Q: Let's work through a nanobody against a Saccharopolyspora protein of the Activator of Hsp90 ATPase 1 family. Residues are numbered sequentially along each chain.
Target: MLTERTGRGWDEWFALLDRWGAAGRTHREIAAHLSAEHGVDDWSAQSITVGYEQERGMRTAVTVSRTIAAGAAQVHRAFTDDRERRQWLADAPLRLRTATAPGSARFDWGERSRVSITIIAKDADKSSVHVEHHRLDSAEDVEPTREYWHARLDDLKSRLEYC
Starting binder: QVQLAESGGGLVQAGGSLRLSCAASGRTSSLSLMGWFRQAPGKERDFVAGINLDTGKIYYADSVKGRFTITRDNYKNTLYLQMDSLKPEDTAVYYCKGLVIDDDYGYYDFVWGQGTLVTVSS

Co-folded model of the target and the binder:
């Protein structure tokens, strides 16, 4: 029980963090605050921090995946090459941050959220792609964003497999 | 991505011993914490024991101190829970839990295994 280990329940910790202003702080700052100011052990501090971030919508995220009958390098270029990406993801406000071909790429989405992809080769002509969209503004954005990525990855799959 | 798989559960007499294993696979270098939780029938999941993989510091719930021991095998990416002097109250599904830290993404989340049942008969 969190109460037995820390002397406070979940709701008490979340209220305390609200009053301290945790919503404007990083994960590491929140965890450090719990340890330094409230004597919470490392395990409990991380648990409380993750729980707070989830409860307050600070870690709202979507994961969608697809298996595509295309090589990993081809799928990777479909995300990282601006011309190729615009053909199936035209209105996405993506800015590339880093890329490691053919397995990963990371993007900023607009001003706040972030998108990362992981591509796992199944064989020379088959890959799985995993899209994670993190730091959504609210929990209400989760289902529309999931539906968006489902539709976009279906379009990508059709385009790459048809070719 | 990190996956956790527990094993070693079973039926044991009170006073006996069991050793649980939690094998981590995938991007295991992203794991910062690992630990054990348990859920008795009709109860919430409770912390049992954990380790900070960066510092080596180990934490035990008061109810298991002196009876349970965490060890790890860094080469196999496996966390062990040695459970001695078992009591009927220790009967529960035991879950492995890990904290994944990915500073490049700003991503912090817990992952769970599927659980392994421990039954201690009186």
């Amino acid at each position: 029980m969190l109460t037995e280990r820390t002397g406070r329940g979940w709701d008490e910790w979340f209220a305390l963090l609200d009053r301290w202003g945790a919503a404007g702080r990083t994960h590491r700052e929140i965890a450090a605050h719990l340890s330094a100011e409230h004597g919470v052990d490392d395990w409990s501090a991380q648990s409380i921090t993750v729980g707070y971030e989830q409860e307050r919508g600070m870690r709202t995220a979507v994961t969608v995946s697809r298996t595509i009958a295309a090589g990993a390098a081809q799928v990777h270029r479909a995300f990282t090459d601006d011309r190729e990406r615009r053909q199936w993801l035209a209105d996405a406000p993506l800015r590339l941050r880093t890329a490691t071909a053919p397995g990963s790429a990371r993007f900023d989405w607009g001003e706040r959220s972030r998108v990362s992809i992981t591509i796992i080769a199944k064989d020379a002509d088959k890959s799985s792609v995993h899209v994670e969209h993190h730091r959504l503004d609210s929990a209400e954005d989760v289902e529309p964003t999931r539906e968006y990525w489902h539709a976009r990855l279906d379009d990508l799959k059709s385009r790459l497999e048809y070719c | 991505q990190v996956q956790l798989a527990e094993s070693g559960g079973g039926l044991v007499q009170a006073g006996g011993s069991l050793r649980l294993s939690c094998a981590a696979s995938g991007r295991t270098s992203s794991l910062s914490l690992m630990g054990w939780f348990r859920q008795a029938p009709g109860k919430e999941r409770d912390f049992v024991a954990g380790i900070n993989l960066d510092t080596g510091k180990i934490y035990y719930a008061d109810s298991v101190k002196g009876r349970f021991t965490i060890t790890r095998d860094n080469y196999k990416n496996t966390l062990y829970l040695q459970m001695d002097s078992l009591k009927p109250e220790d009967t529960a599904v035991y879950y492995c839990k890990g904290l994944v830290i990915d500073d490049d993404y700003g991503y912090y989340d817990f992952v769970w295994g599927q659980g392994t049942l421990v039954t201690v008969s009186s």
Where does the binder sit?

A: Mostly through CDR3, across two neighboring surfaces. On the target's helices, binder residues L33, F37, F47, K97, L99 and F110 gather around W43 and Q46, while N52 and Y59 bond to D42. Toward its strands, binder D102 pairs with R106, Y105 packs on R106 and S116, and Y107 packs on H134. Binder D103 pairs with the target's R28. These structures are modelled, and so are all the binding outcomes below; nothing has been tested in the lab.

Q: Take D102E first. D102, in CDR3, forms a salt bridge with the target's R106. Is this mutant a stronger binder than the baseline, here the starting design?

A: No, the prediction is equivalent binding, so the baseline stays. E102 keeps the negative charge on a longer side chain, yet makes no steady contact, and Y107 loses H134. The R106 bridge probably contributes little on its own.

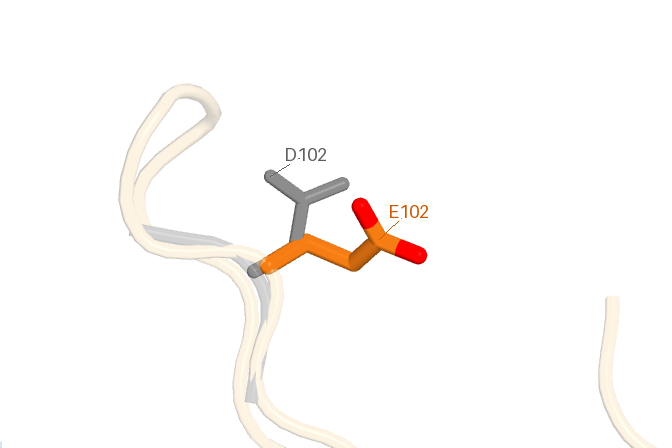
D102E, with the old side chain in gray and the new one in orange; no target residue is close enough to be drawn in blue. Only one of the repeated predictions is pictured each time, with dashes for its possible hydrogen bonds; the text goes by what most predictions agree on, which may be fewer bonds.

Q: Next is Y108K. CDR3's Y108 packs on the target's H27, and its backbone hydrogen-bonds to R59. Suppose someone swaps in lysine. Is that an upgrade for binding?

A: No, a downgrade is predicted, and the baseline is unchanged. The model finds no reliable placement for this mutant, so new contacts can't be read. A likely problem is lysine's positive charge near R28 and R59.

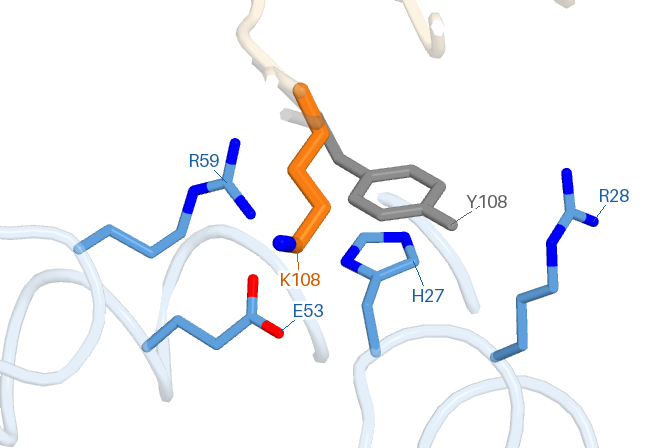
Y108K beside the target's H27, R28, E53 and R59.

Q: Now a double mutant, Y105N/Y107L. Y105 packs on the target's R106 and S116, and Y107 on H134. Should it be considered a downgrade from the baseline?

A: No, it is essentially a lateral move by prediction, and it isn't carried forward. N105 packs on R106 and hydrogen-bonds to it, while L107 only grazes R59 and H134. The new polar bond may offset the lost aromatic packing.

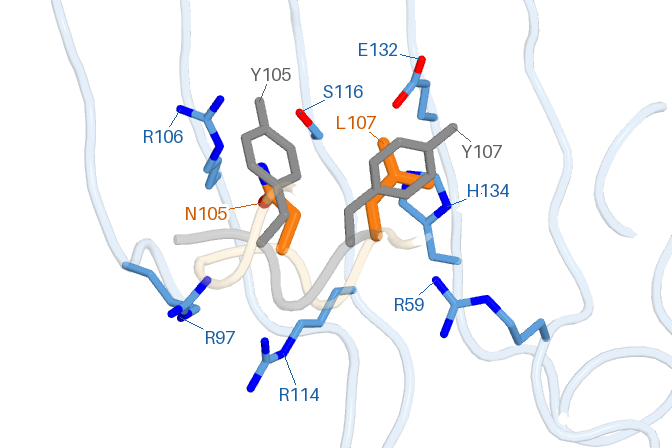
Y105N/Y107L near the target's R59, R97, R106, R114, S116, E132 and H134.

Q: What about N52Q/Y107N? N52, in CDR2, hydrogen-bonds to the target's D42, and Y107 packs on H134. Is this mutant a stronger binder?

A: No, it is predicted to be weaker, and the baseline stands. Neither new side chain has a dependable modelled position. Asparagine can't replace tyrosine's aromatic surface, which may hurt, but the two mutations aren't separated here, so neither can be blamed alone.

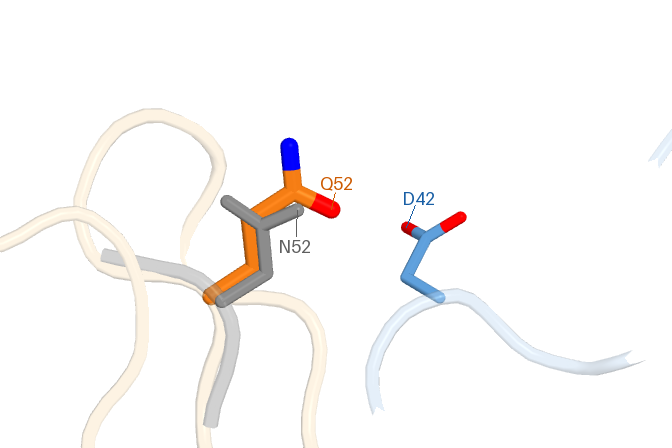
N52Q beside the target's D42.

Q: Y105S, then, as a single mutation. The tyrosine still packs on the target's R106 and S116. Would serine be an upgrade?

A: No, more of a wash, according to the prediction, so the baseline remains. S105 reaches nothing steadily, and both the D102 bridge to R106 and Y107's packing on H134 disappear. Serine is simply small. Why losing so much costs so little isn't clear from the contacts.

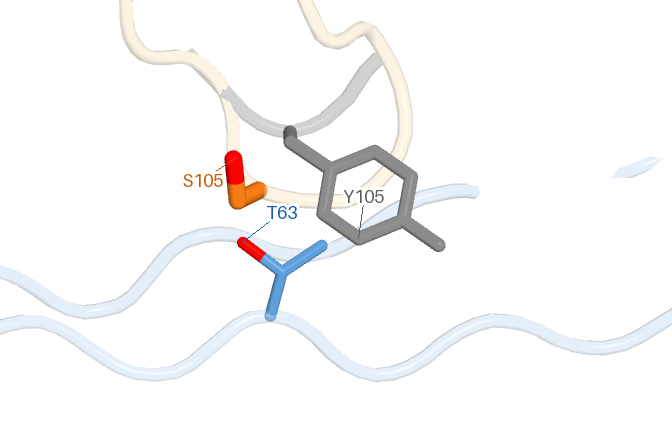
Y105S, with the target's T63 drawn nearby.

Q: Consider Y105R/F110V. Y105 has the contacts just described; F110, also in CDR3, packs on the target's W43, Q46, S47 and V50. Is the pair a downgrade?

A: Yes, a downgrade is the predicted result, and the baseline holds. No trustworthy placement emerges for either side chain. R105 would bring positive charge toward R106, and V110 gives up an aromatic ring; either could plausibly hurt, and the pair can't say which does.

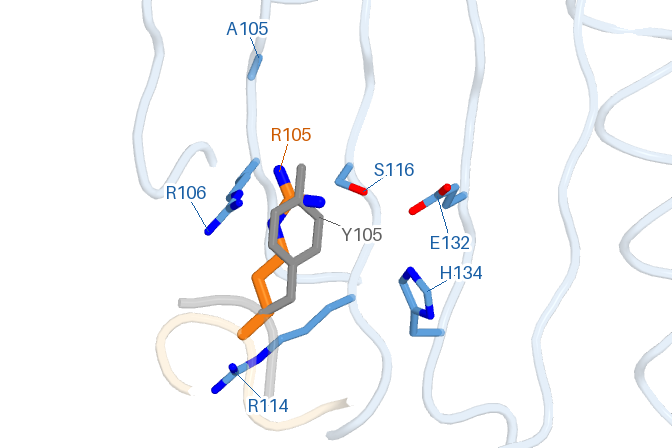
Y105R near the target's A105, R106, R114, S116, E132 and H134.

Q: Back to position 108 with Y108I. The tyrosine packs on the target's H27 and makes a backbone hydrogen bond to R59. Is isoleucine stronger?

A: No, equivalent binding is predicted, with no change of baseline. I108 keeps both contacts. D104 gains packing on R106 while Y107 loses H134. An uncharged, greasy side chain seems enough here, which fits lysine's poorer showing.

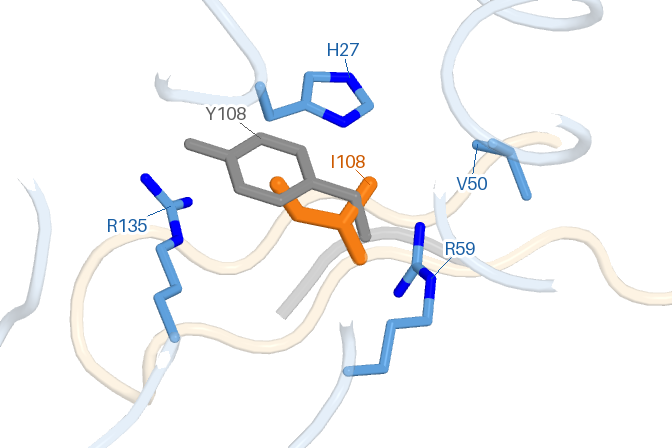
Y108I near the target's H27, V50, R59 and R135.

Q: I101V is a small trim in CDR3. I101 barely brushes the target's R28. Would valine be an upgrade?

A: Yes, an upgrade is predicted, and I101V joins the baseline. V101 has no steady contact with the target, so the interface doesn't explain the gain.

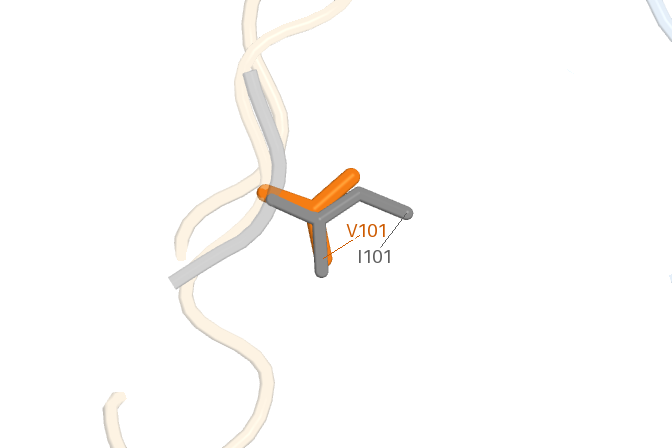
I101V, with no target residue close enough to be drawn.

Q: On that new baseline, try G106Y. G106, in CDR3, has no steady contact with the target. Should the tyrosine mutant be considered a downgrade?

A: Yes, it is predicted to be a downgrade, so the I101V baseline stays. Y106 finds no steady contact either. Its bulk may be awkward in this loop, though the contacts don't show why.

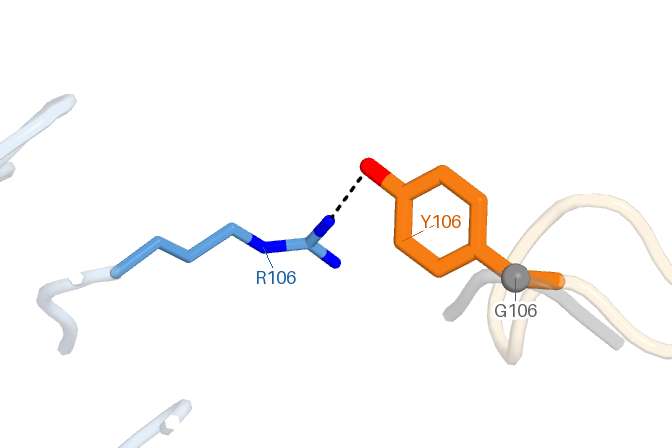
G106Y, with the target's R106 drawn nearby.

Q: Now L99F, also in CDR3. L99 packs on the target's Q46. Is the phenylalanine mutant a stronger binder?

A: Yes, stronger by prediction, and L99F is carried forward with I101V. F99 packs on both Q46 and V50, so its larger aromatic surface probably helps. The binder also shifts: Y59 now packs on W43, Y105 reaches H150, and Y107 moves to R146.

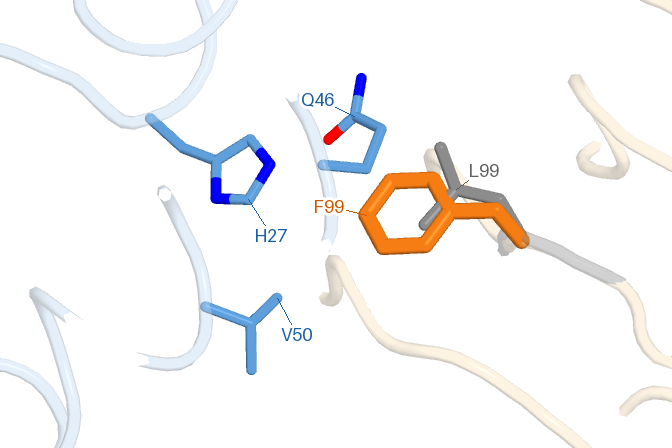
L99F near the target's H27, Q46 and V50.

Q: From there, G50S/D109G. G50, in CDR2, barely touches the target's W43; D109, in CDR3, forms a salt bridge with R59. Is the swap an upgrade?

A: No, the model predicts a downgrade, and the baseline is kept. S50 packs on W43 and hydrogen-bonds to it, but G109 has no charge to hold R59, and Y59 loses D42 and W43. D54 and V101 both gain R28. The lost charge pair is a plausible cost, though the mutations come together.

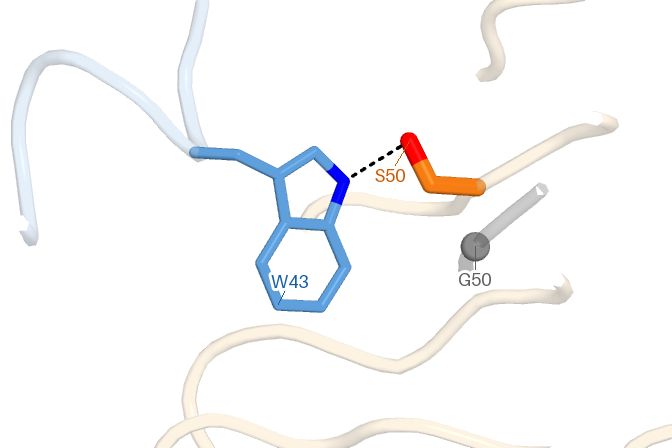
G50S beside the target's W43.

Q: G35F/Y107D next. G35, in CDR1, barely touches the target's W43, and Y107 now packs on R146. Is this mutant a downgrade?

A: Yes, and a large one is predicted; the baseline stays. Neither side chain settles into a reliable position. Replacing glycine with a bulky phenylalanine may cause crowding, but Y107D could share the blame.

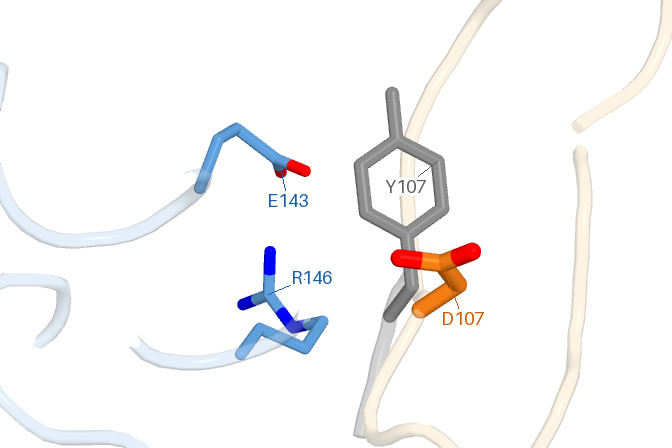
Y107D near the target's E143 and R146.

Q: How about G106N/Y107L? G106's backbone now hydrogen-bonds to the target's R146, where Y107 also packs. Is the pair stronger?

A: No, the two are predicted to be equivalent, and the baseline stands. N106 only skims H134, and L107 has no steady contact. Those R146 contacts therefore look dispensable.

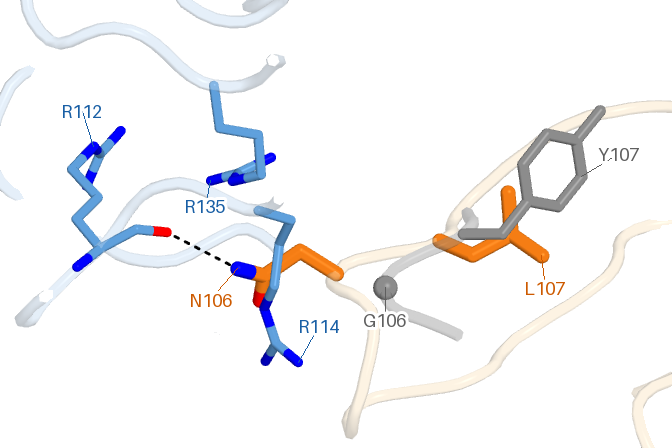
G106N/Y107L near the target's R112, R114 and R135.

Q: Then Y105M/G106Y. In this baseline, Y105 packs on the target's R146, E147 and H150, with a backbone hydrogen bond to R146 and another bond to E147. G106's backbone also bonds to R146. Would the double mutant be an upgrade?

A: Yes, an upgrade is predicted, and both mutations join the baseline. The binder shifts again. M105 packs on R106, R114, V115, S116 and H134; Y106 packs on R114 and R135 and hydrogen-bonds to both. D102 pairs with R106 and D104 with R97, while Y107 leaves R146. Tyrosine's mix of ring and hydroxyl suits these arginines, a likely benefit it lacked when tried alone in the earlier pose. The credit belongs to the pair.

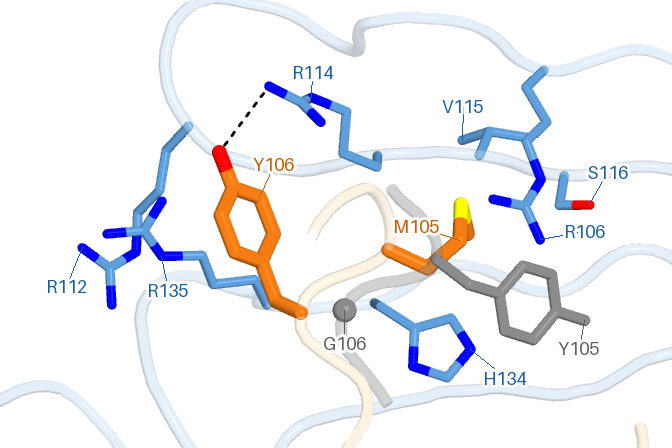
Y105M/G106Y near the target's R106, R112, R114, V115, S116, H134 and R135.

Q: With that baseline, consider R27I/D109P. R27, in CDR1, sits near the like-charged R106 of the target, and D109 pairs with R59. Is this a downgrade?

A: Yes, a severe one by prediction, so the baseline is unchanged. I27 touches nothing steadily; P109 packs on V50 but cannot pair with R59. The binder shifts, losing F99's packing on V50, the D102 bridge and D104's backbone bond to R114. Removing the charge at 109 may matter, but R27I isn't tested alone.

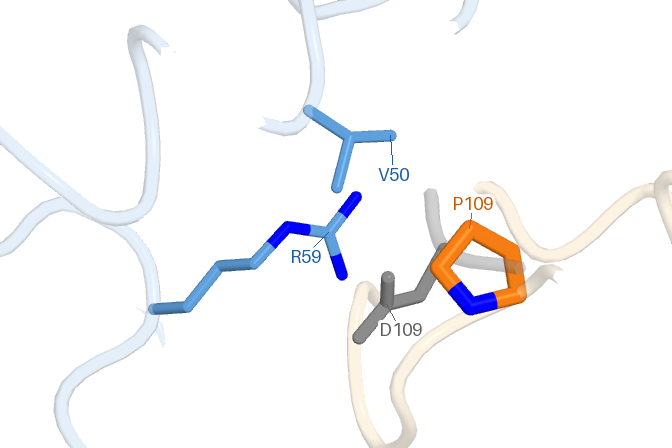
D109P near the target's V50 and R59.

Q: And G50M/F110Y? G50 barely touches the target's W43, while F110 packs on W43, Q46, S47 and V50. Is this mutant stronger?

A: No, it is predicted to be much weaker, and the baseline remains. M50 packs on D42 and W43. Y110 bonds to S47 and W43's backbone, but keeps packing only on W43. Y107 also loses H134. Adding a polar hydroxyl in a greasy spot may be costly, though G50M could contribute.

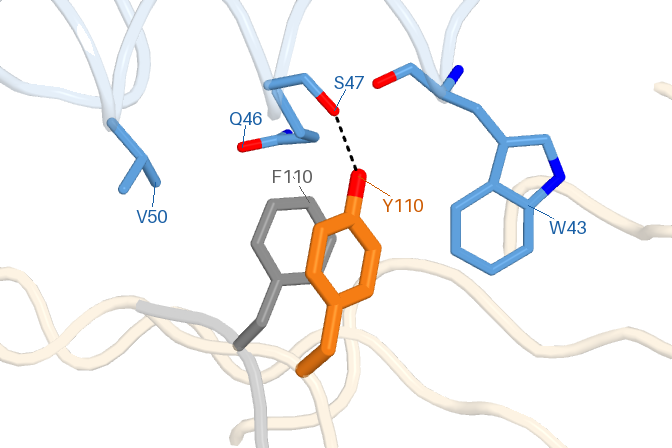
F110Y beside the target's W43, Q46, S47 and V50.

Q: So which design finishes as the best?

A: The one carrying I101V, L99F, Y105M and G106Y, predicted to bind far better than the start.
Final binder: QVQLAESGGGLVQAGGSLRLSCAASGRTSSLSLMGWFRQAPGKERDFVAGINLDTGKIYYADSVKGRFTITRDNYKNTLYLQMDSLKPEDTAVYYCKGFVVDDDMYYYDFVWGQGTLVTVSS

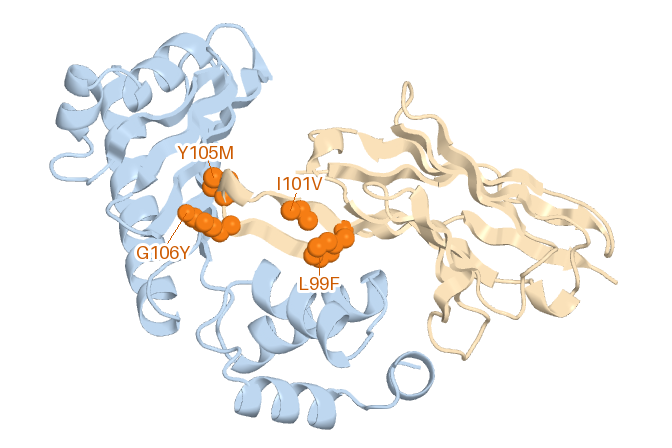
The whole final complex, with the target in pale blue, the binder in pale orange and the side chains that differ from the start as orange spheres.

Q: What, then, does this target want from a binder?

A: The predictions favor greasy, largely aromatic side chains against the helix patch of W43, Q46 and V50. Phenylalanine at 99 beats leucine, and F110 is best kept: both replacements lose, though each has a partner mutation. At 108, tyrosine or isoleucine serves, but lysine doesn't.

The arginine-rich side favors acids. D103 faces R28, D104 faces R97, R106 and R114, and D109 faces R59. The first two are never mutated, and D109's two losing replacements both come in pairs. D102 is more forgiving, since glutamate there is a wash.

Position 105 tolerates asparagine (alongside Y107L) and serine, while methionine works together with Y106, whose ring and hydroxyl meet R114 and R135. That tyrosine loses when added alone to the earlier pose, so the two are best treated as a unit. At 107, leucine is tolerated in two pairs, whereas asparagine and aspartate appear only in losing ones.

Avoid adding positive charge near the target's arginines, and be wary of filling G35 or G50 or altering N52, though those warnings rest on paired mutations. I101V is worth keeping, even though its benefit has no visible cause at the interface.